User: The target is the Imm33 domain-containing immunity protein from Eubacteriales.

Target sequence: MNNFGFVLATKMLVDGKRKVRYMYHEETDNPQDSGWRFFCGDEDDEYVNNPDNIAIYDINTILDIDKSILPYLDSATGTAFEREDENSTFIVSPDFNPDGEEG

Starting nanobody, numbered sequentially: QVQLVESGGGLVQAGGSLRLSCAASGFSLEFFPSYWYRQAPGKEREWVAAISSLFGSTRYADSVKGRFTISRDNAKNTVYLQMNSLKPEDTAVYYCNVRLYYGPGRKSEYWGQGTQVTVSA

Predicted complex (target, then binder):
């Protein structure tokens, strides 16, 4: 993993200073893009379908909100993590399939 | 309302080329990964290609690697599949697919209607 770079996150997470409840590491071939994508877990389809609700941030913006993600940032691309609430331990998300295999 | 609409399919001789398009509405392709799948008669649907969000890293099934290219035009909110050196075994209905991953047990999956590609010997 590149230790720094840009990430995607929802404005609900960042503006609301919400802890991360869902995150995944996408492969990228742009060195400025860390490949990390962060969500607070209260987003719904309507919210994420509106592009004005998603933005590019520095990874340190997310770390300033939620330090608990730090041990996971070295994880390989193709990995996702989820947790039930802000106080739970993250687990590997079983439903993330970035290679497009039949789901 | 989310919608994916494929176009560009048709009949082509082996060795030929086609370019498929998938126009999206109701969400932005830029922020989520996109995929092409295909399904031949009597077979299960199979993955063909993927493009990641934002800057668009690409991945391909071994059977199409070197012949097919996935790309995305964010301004047109459209994902493409350029198919070169077509073979009869590429004959299938081609589907575009977008997966929005955003929460624990929360994901949305959208499919287009499909576009037929027929490759004659």
């Amino acid at each position: 993993m590149n230790n720094f770079g840009f990430v995607l996150a929802t404005k609900m997470l960042v503006d609301g200073k919400r802890k991360v409840r869902y995150m995944y590491h996408e492969e990228t071939d742009n060195p400025q893009d860390s490949g990390w994508r962060f969500f607070c877990g209260d987003e719904d389809d309507e919210y994420v379908n509106n592009p004005d609700n998603i933005a590019i941030y520095d990874i340190n913006t997310i770390l300033d909100i939620d330090k608990s993600i730090l041990p996971y940032l070295d994880s390989a691309t193709g990995t996702a993590f989820e947790r039930e609430d802000e106080n739970s331990t993250f687990i590997v998300s079983p439903d993330f399939n970035p290679d497009g295999e039949e789901g | 309302q989310v919608q994916l609409v494929e176009s560009g399919g048709g009949l082509v001789q082996a060795g030929g080329s086609l370019r498929l398009s998938c126009a999206a509405s109701g969400f932005s392709l830029e922020f989520f990964p996109s995929y092409w799948y295909r399904q031949a008669p009597g077979k299960e649907r199979e993955w063909v290609a993927a493009i990641s969000s934002l800057f668009g890293s690409t991945r391909y099934a071994d059977s199409v690697k070197g012949r097919f290219t996935i790309s995305r035009d964010n301004a047109k909110n459209t994902v493409y599949l350029q198919m070169n050196s077509l073979k009869p075994e590429d004959t299938a209905v081609y589907y575009c697919n977008v997966r929005l991953y955003y929460g624990p047990g929360r994901k949305s999956e959208y499919w287009g209607q499909g576009t037929q590609v027929t490759v004659s010997a």

Model: All structures and binding effects here come from computed models of the complex, not from measurements.

User: What happens with S28->T, F31->Y, S52->R and G105->R in the binder?

Model: Computed binding goes down, so the parent sequence stays. R52 forms salt bridges with target E27 and D99, and R105 with E84, while positions 28 and 31 keep their partners. However, binder S53 loses its backbone hydrogen bond to target E26. No single mutation can be blamed.

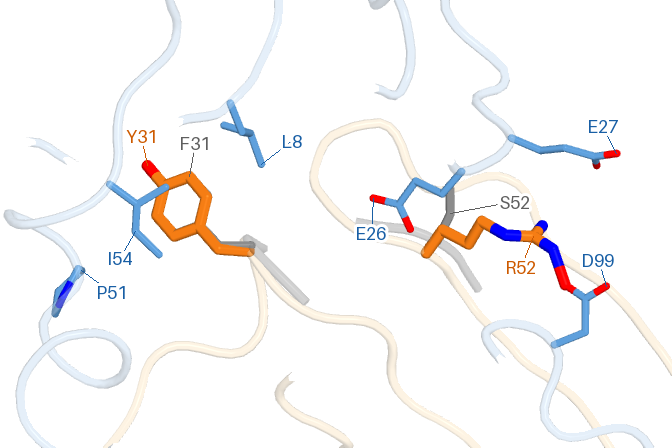
F31->Y and S52->R, with old side chains gray, new ones orange, and target residues including L8, P51, E27 and D99 blue. These views use one predicted model apiece and draw its polar contacts as dashes; the text goes by what most predictions agree on, which may be fewer bonds.

User: What about F32->Y?

Model: Predicted affinity is essentially unchanged, and F32 stays. The ring still meets target I54 but trades nonpolar contact with V48 for a hydrogen bond to its backbone, apparently an even exchange.

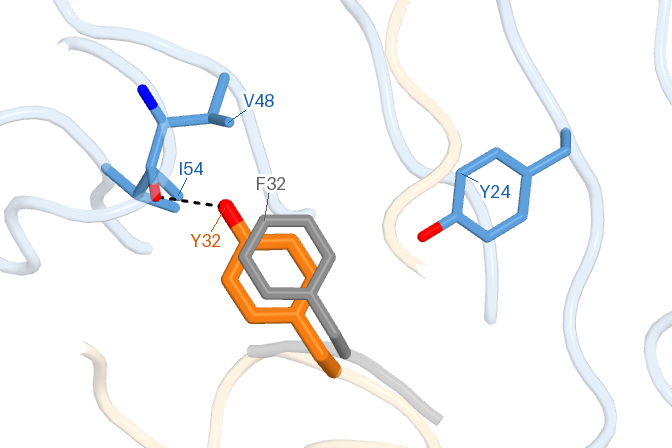
F32->Y beside target Y24, V48 and I54.

User: And Y102->F?

Model: The modelled interaction gets stronger, making this the parent sequence. Removing the hydroxyl sacrifices hydrogen bonds to target D45, but the ring still lies against F39, V48 and E43 through D45. Those bonds may not repay the cost of stripping water from the hydroxyl.

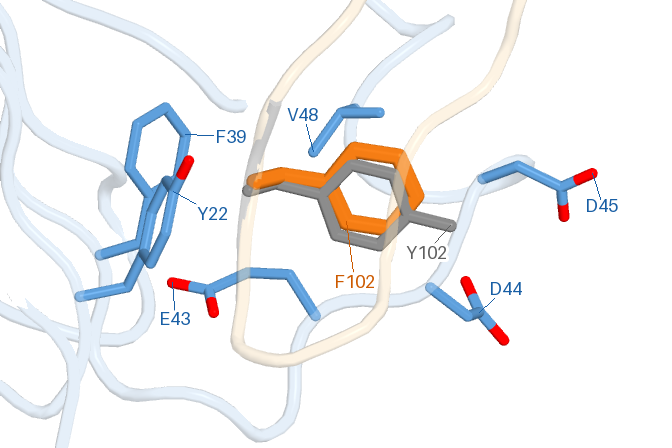
Y102->F among target F39, D45 and V48.

User: How does S52->Y fare?

Model: Predicted affinity rises, and the mutation is carried forward. Serine touches target E26 and bonds to the E27 backbone, whereas tyrosine rests against both residues. Its broad ring probably covers this stretch better.

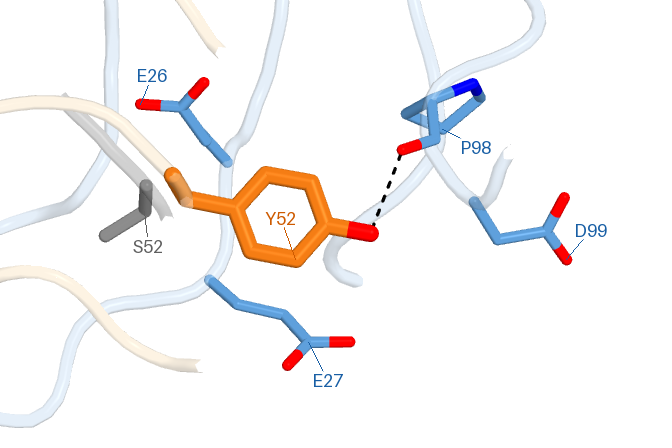
S52->Y near target E26, E27 and D99.

User: What do G26->P, L29->I, F31->Y and S34->V do together?

Model: This mutant outperforms in silico and becomes the parent sequence. Y31 keeps target L8, P51 and I54, P26 only grazes the surface, and I29 and V34 make no stable contact. Nearby, binder F27 gains a backbone hydrogen bond with target N49, while binder F32 and P33 pick up target V48 and E26, respectively. CDR1 may be better shaped, though the credit belongs to the group.

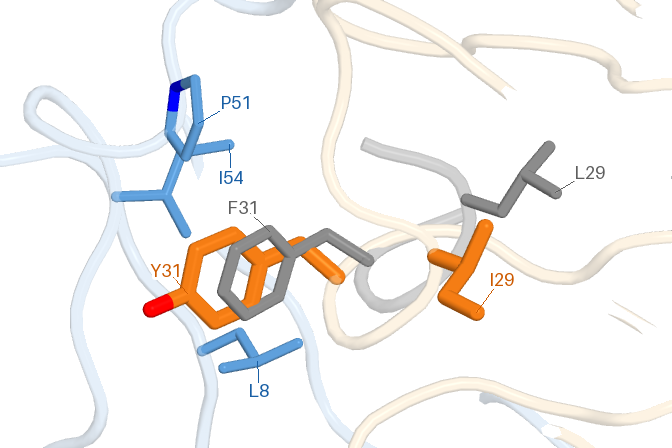
F31->Y and L29->I, with target L8, P51 and I54.

User: And Y31->W, F32->Y, Y52->E and Y101->H?

Model: Computed binding drops sharply, so these are discarded. The mutant cannot be placed reliably, leaving its contacts unknown. Plausibly, E52 is repelled by target E26 and E27, and histidine poorly replaces binder Y101 against target Y22, Y24 and F96.

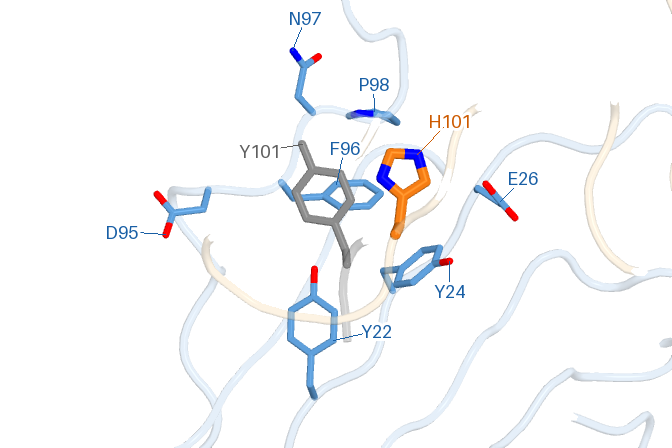
Y101->H among target Y22, Y24 and F96.

User: What does K107->H do?

Model: It is computed to be roughly neutral, and K107 remains. Lysine bonds to the backbone of target D95, which histidine merely brushes, suggesting that this bond matters little.

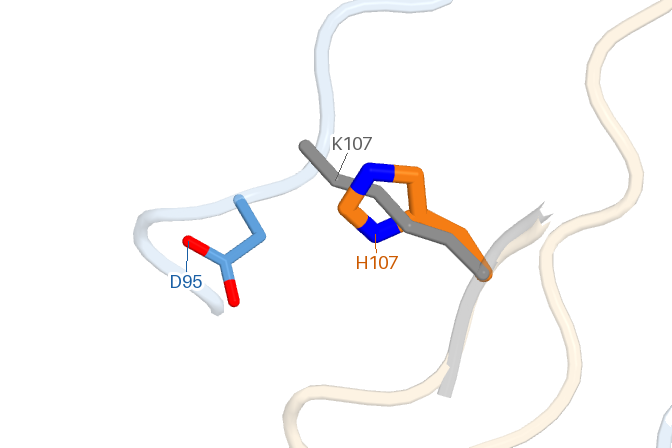
K107->H beside target D95.

User: How about P33->Y?

Model: Predicted affinity falls steeply, so proline stays. Tyrosine adds a hydrogen bond to proline's partner, target E26, and reaches Y24 and P98. But binder F32 loses target V48 and I54, and binder F27 loses its backbone bond to N49. The bulky ring seems to dislodge CDR1.

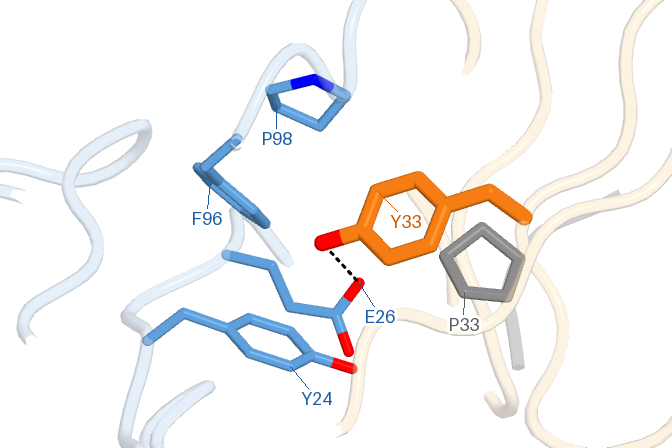
P33->Y near target Y24, E26 and P98.

User: What comes of P26->V, F27->Q, Y31->K and S108->R?

Model: The modelled interaction gets much weaker, and none is kept. R108 gains a salt bridge with target D45, but Q27 loses target N49, K31 loses target L8, and binder F32 leaves V48 and I54. New polar bonds apparently cannot replace CDR1's aromatic contacts, although the individual effects are unresolved.

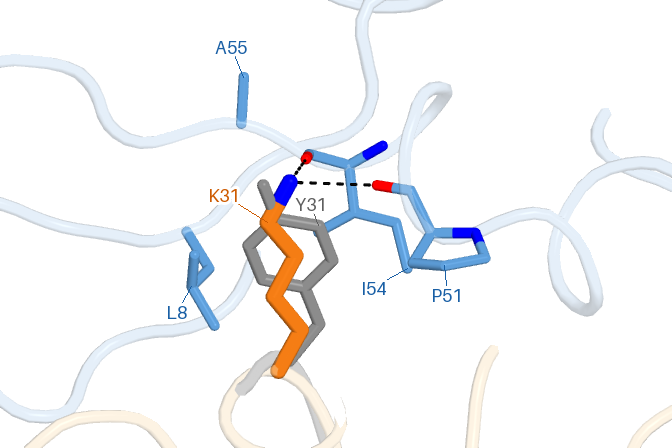
Y31->K beside target L8, P51 and I54.

User: And Y52->R?

Model: This is computed to be strongly unfavorable, so Y52 stays. Arginine still touches target E26 and E27 and forms salt bridges with E27 and D99, where tyrosine offers a hydrogen bond to D99. Meanwhile, binder P33, F55 and S57 lose contacts. Even on this acidic surface, the ring's fit appears to matter more than opposite charge.

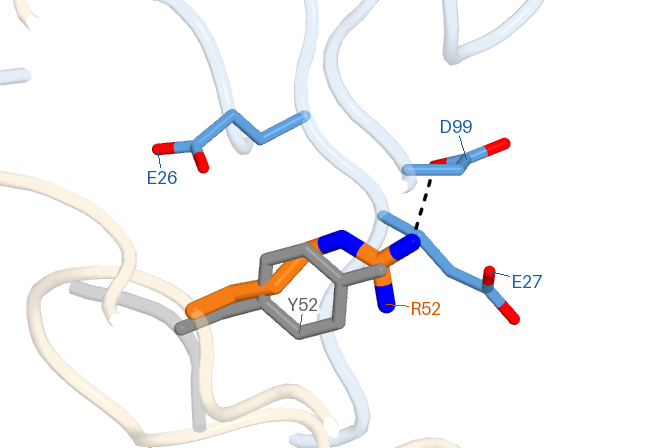
Y52->R with target E26, E27 and D99.

User: What about S53->D, L54->N, P104->V and Y110->N?

Model: The mutant underperforms badly in silico and is dropped. No dependable binding geometry emerges. In the parent sequence, S53 bonds to target E26 and R37, and L54 touches target D33 and I56, so charge repulsion at E26 and lost hydrophobic contact are possible causes.

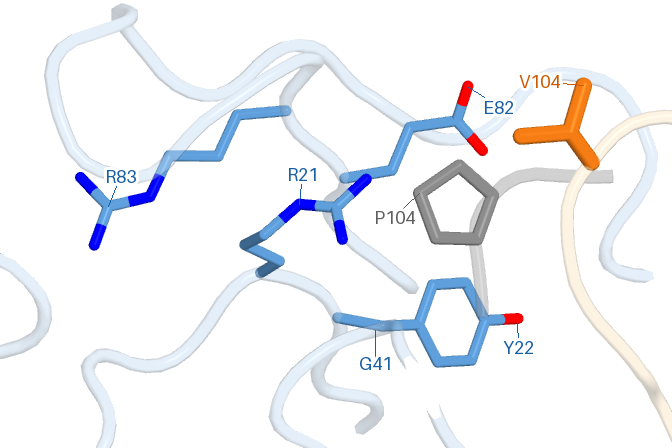
P104->V laid onto the parent sequence's pose, near target Y22 and E82.

User: How does P104->Y do?

Model: Computed binding goes down, and P104 remains. Proline sits against target Y22 and E82, while tyrosine leaves Y22 to lie along E82 through E84, adding hydrogen bonds. Binder F102 and K107 lose contact with target E43 and D95, respectively, hinting at a costly shift in CDR3.

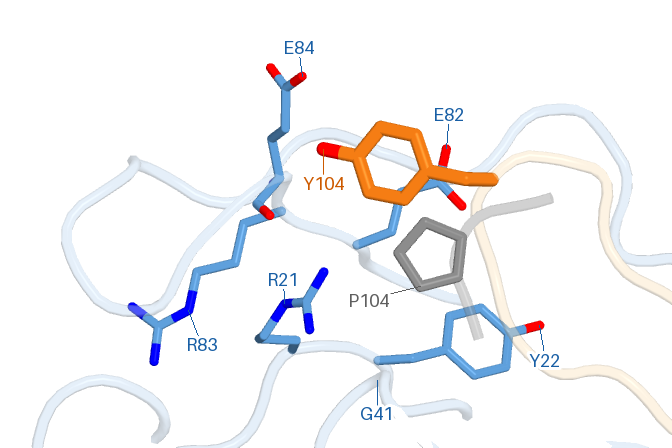
P104->Y near target Y22, E82, R83 and E84.

User: And Y52->S, S53->A, F55->G and F102->Y?

Model: Predicted affinity plunges, leaving the parent sequence unchanged. The smaller CDR2 residues give up hydrogen bonds to target E26, R37 and D99, plus ring contacts with F6, N30, Q32 and D33. Y102 regains its bonds to target D45, but it and S52 each undo an earlier gain.

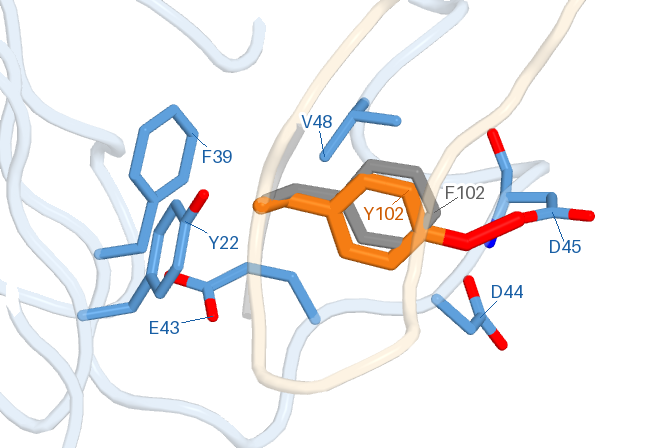
F102->Y among target F39, D45 and V48.

User: What happens with T58->Y?

Model: The modelled interaction weakens greatly, so T58 is retained. Either residue only skims target D29, so direct contacts don't explain this. Binder P33 and Y52 lose contact with target E26, and binder F32 with V48, suggesting an indirect disturbance.

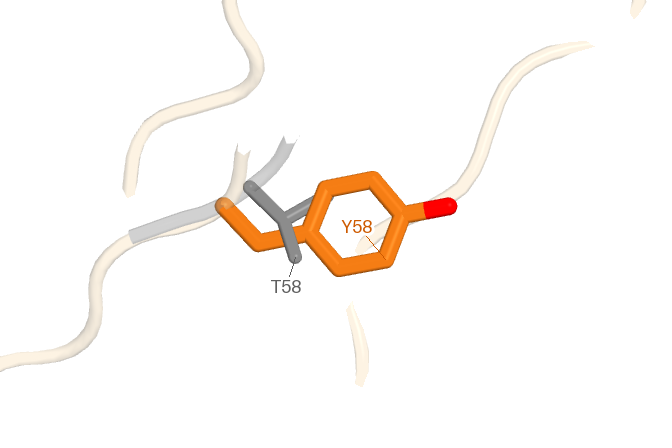
T58->Y, with no target residue close enough to draw.

User: What about P26->G, S53->G, R99->K and F102->Y?

Model: The combination is computed to be highly unfavorable and is set aside. G53 loses the hydrogen bonds to target E26 and R37, and K99 loses arginine's bond to the target P98 backbone. Y102 restores a hydroxyl already disfavored, and the glycines may loosen their loops, but each mutation's share is unclear.

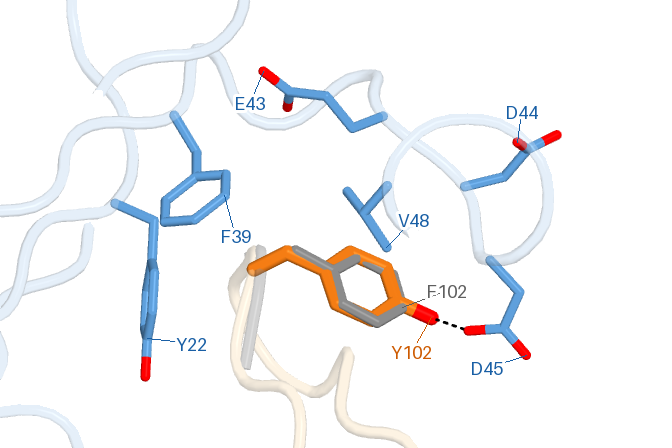
F102->Y beside target F39, E43 and D45.

User: And F32->I, Y35->F, R99->S and L100->Y?

Model: Computed binding goes far down, and the parent sequence stands. The mutant's placement is too uncertain to read contacts from. Binder Y35 and R99 both bond to the target P98 backbone beforehand, and Y35 also to D99, so removing their polar groups may release that loop.

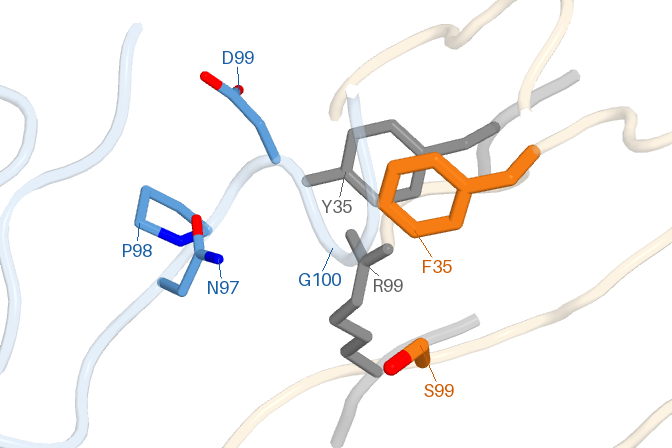
Y35->F and R99->S near target N97, P98, D99 and G100.

User: What does G103->Q do?

Model: It underperforms in silico, so glycine stays. Glycine only brushes target Y22, whereas glutamine bonds to the E43 backbone. Binder R106, however, swaps its bonds to the target G41 and E43 backbones for a salt bridge with D45. A side chain here may force a poorer CDR3 arrangement.

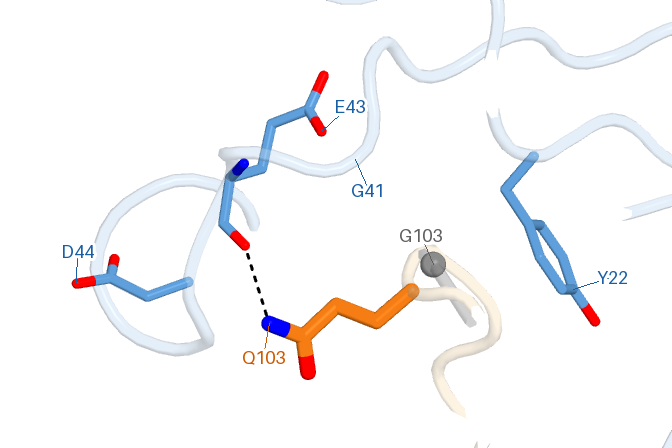
G103->Q near target Y22, G41 and E43.

User: Which design comes out best, and what does this target want?

Model: The best carries G26->P, L29->I, F31->Y, S34->V, S52->Y and Y102->F, with predicted binding far above the starting nanobody's.

Final sequence: QVQLVESGGGLVQAGGSLRLSCAASPFSIEYFPVYWYRQAPGKEREWVAAIYSLFGSTRYADSVKGRFTISRDNAKNTVYLQMNSLKPEDTAVYYCNVRLYFGPGRKSEYWGQGTQVTVSA

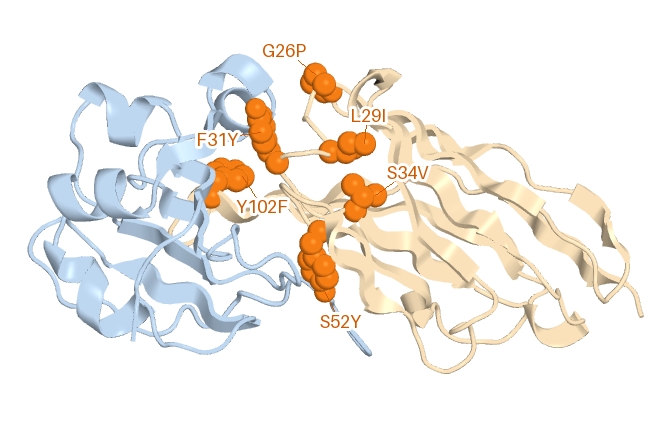
The final complex, with the target pale blue, the binder pale orange and changed side chains as orange spheres.

The predictions favor aromatic side chains in all three binder loops. In CDR1, Y31 and F32 cover the target's hydrophobic L8, V48, P51 and I54, while binder F27 meets N49. In CDR2, Y52 lies against target E26 and E27, and F55 reaches target F6. In CDR3, Y101 meets target Y22, Y24 and F96, and position 102 prefers phenylalanine to tyrosine beside target F39.

They also appear to favor keeping the hydrogen bonds from binder S53 to target E26 and R37, and from binder Y35 and R99 to target P98, although these positions change only in groups.

They disfavor bulkier residues at binder P33, T58, G103 and P104, and arginine at position 52. On this acidic target, an extra salt bridge or hydrogen bond is not expected to help when it displaces neighboring contacts.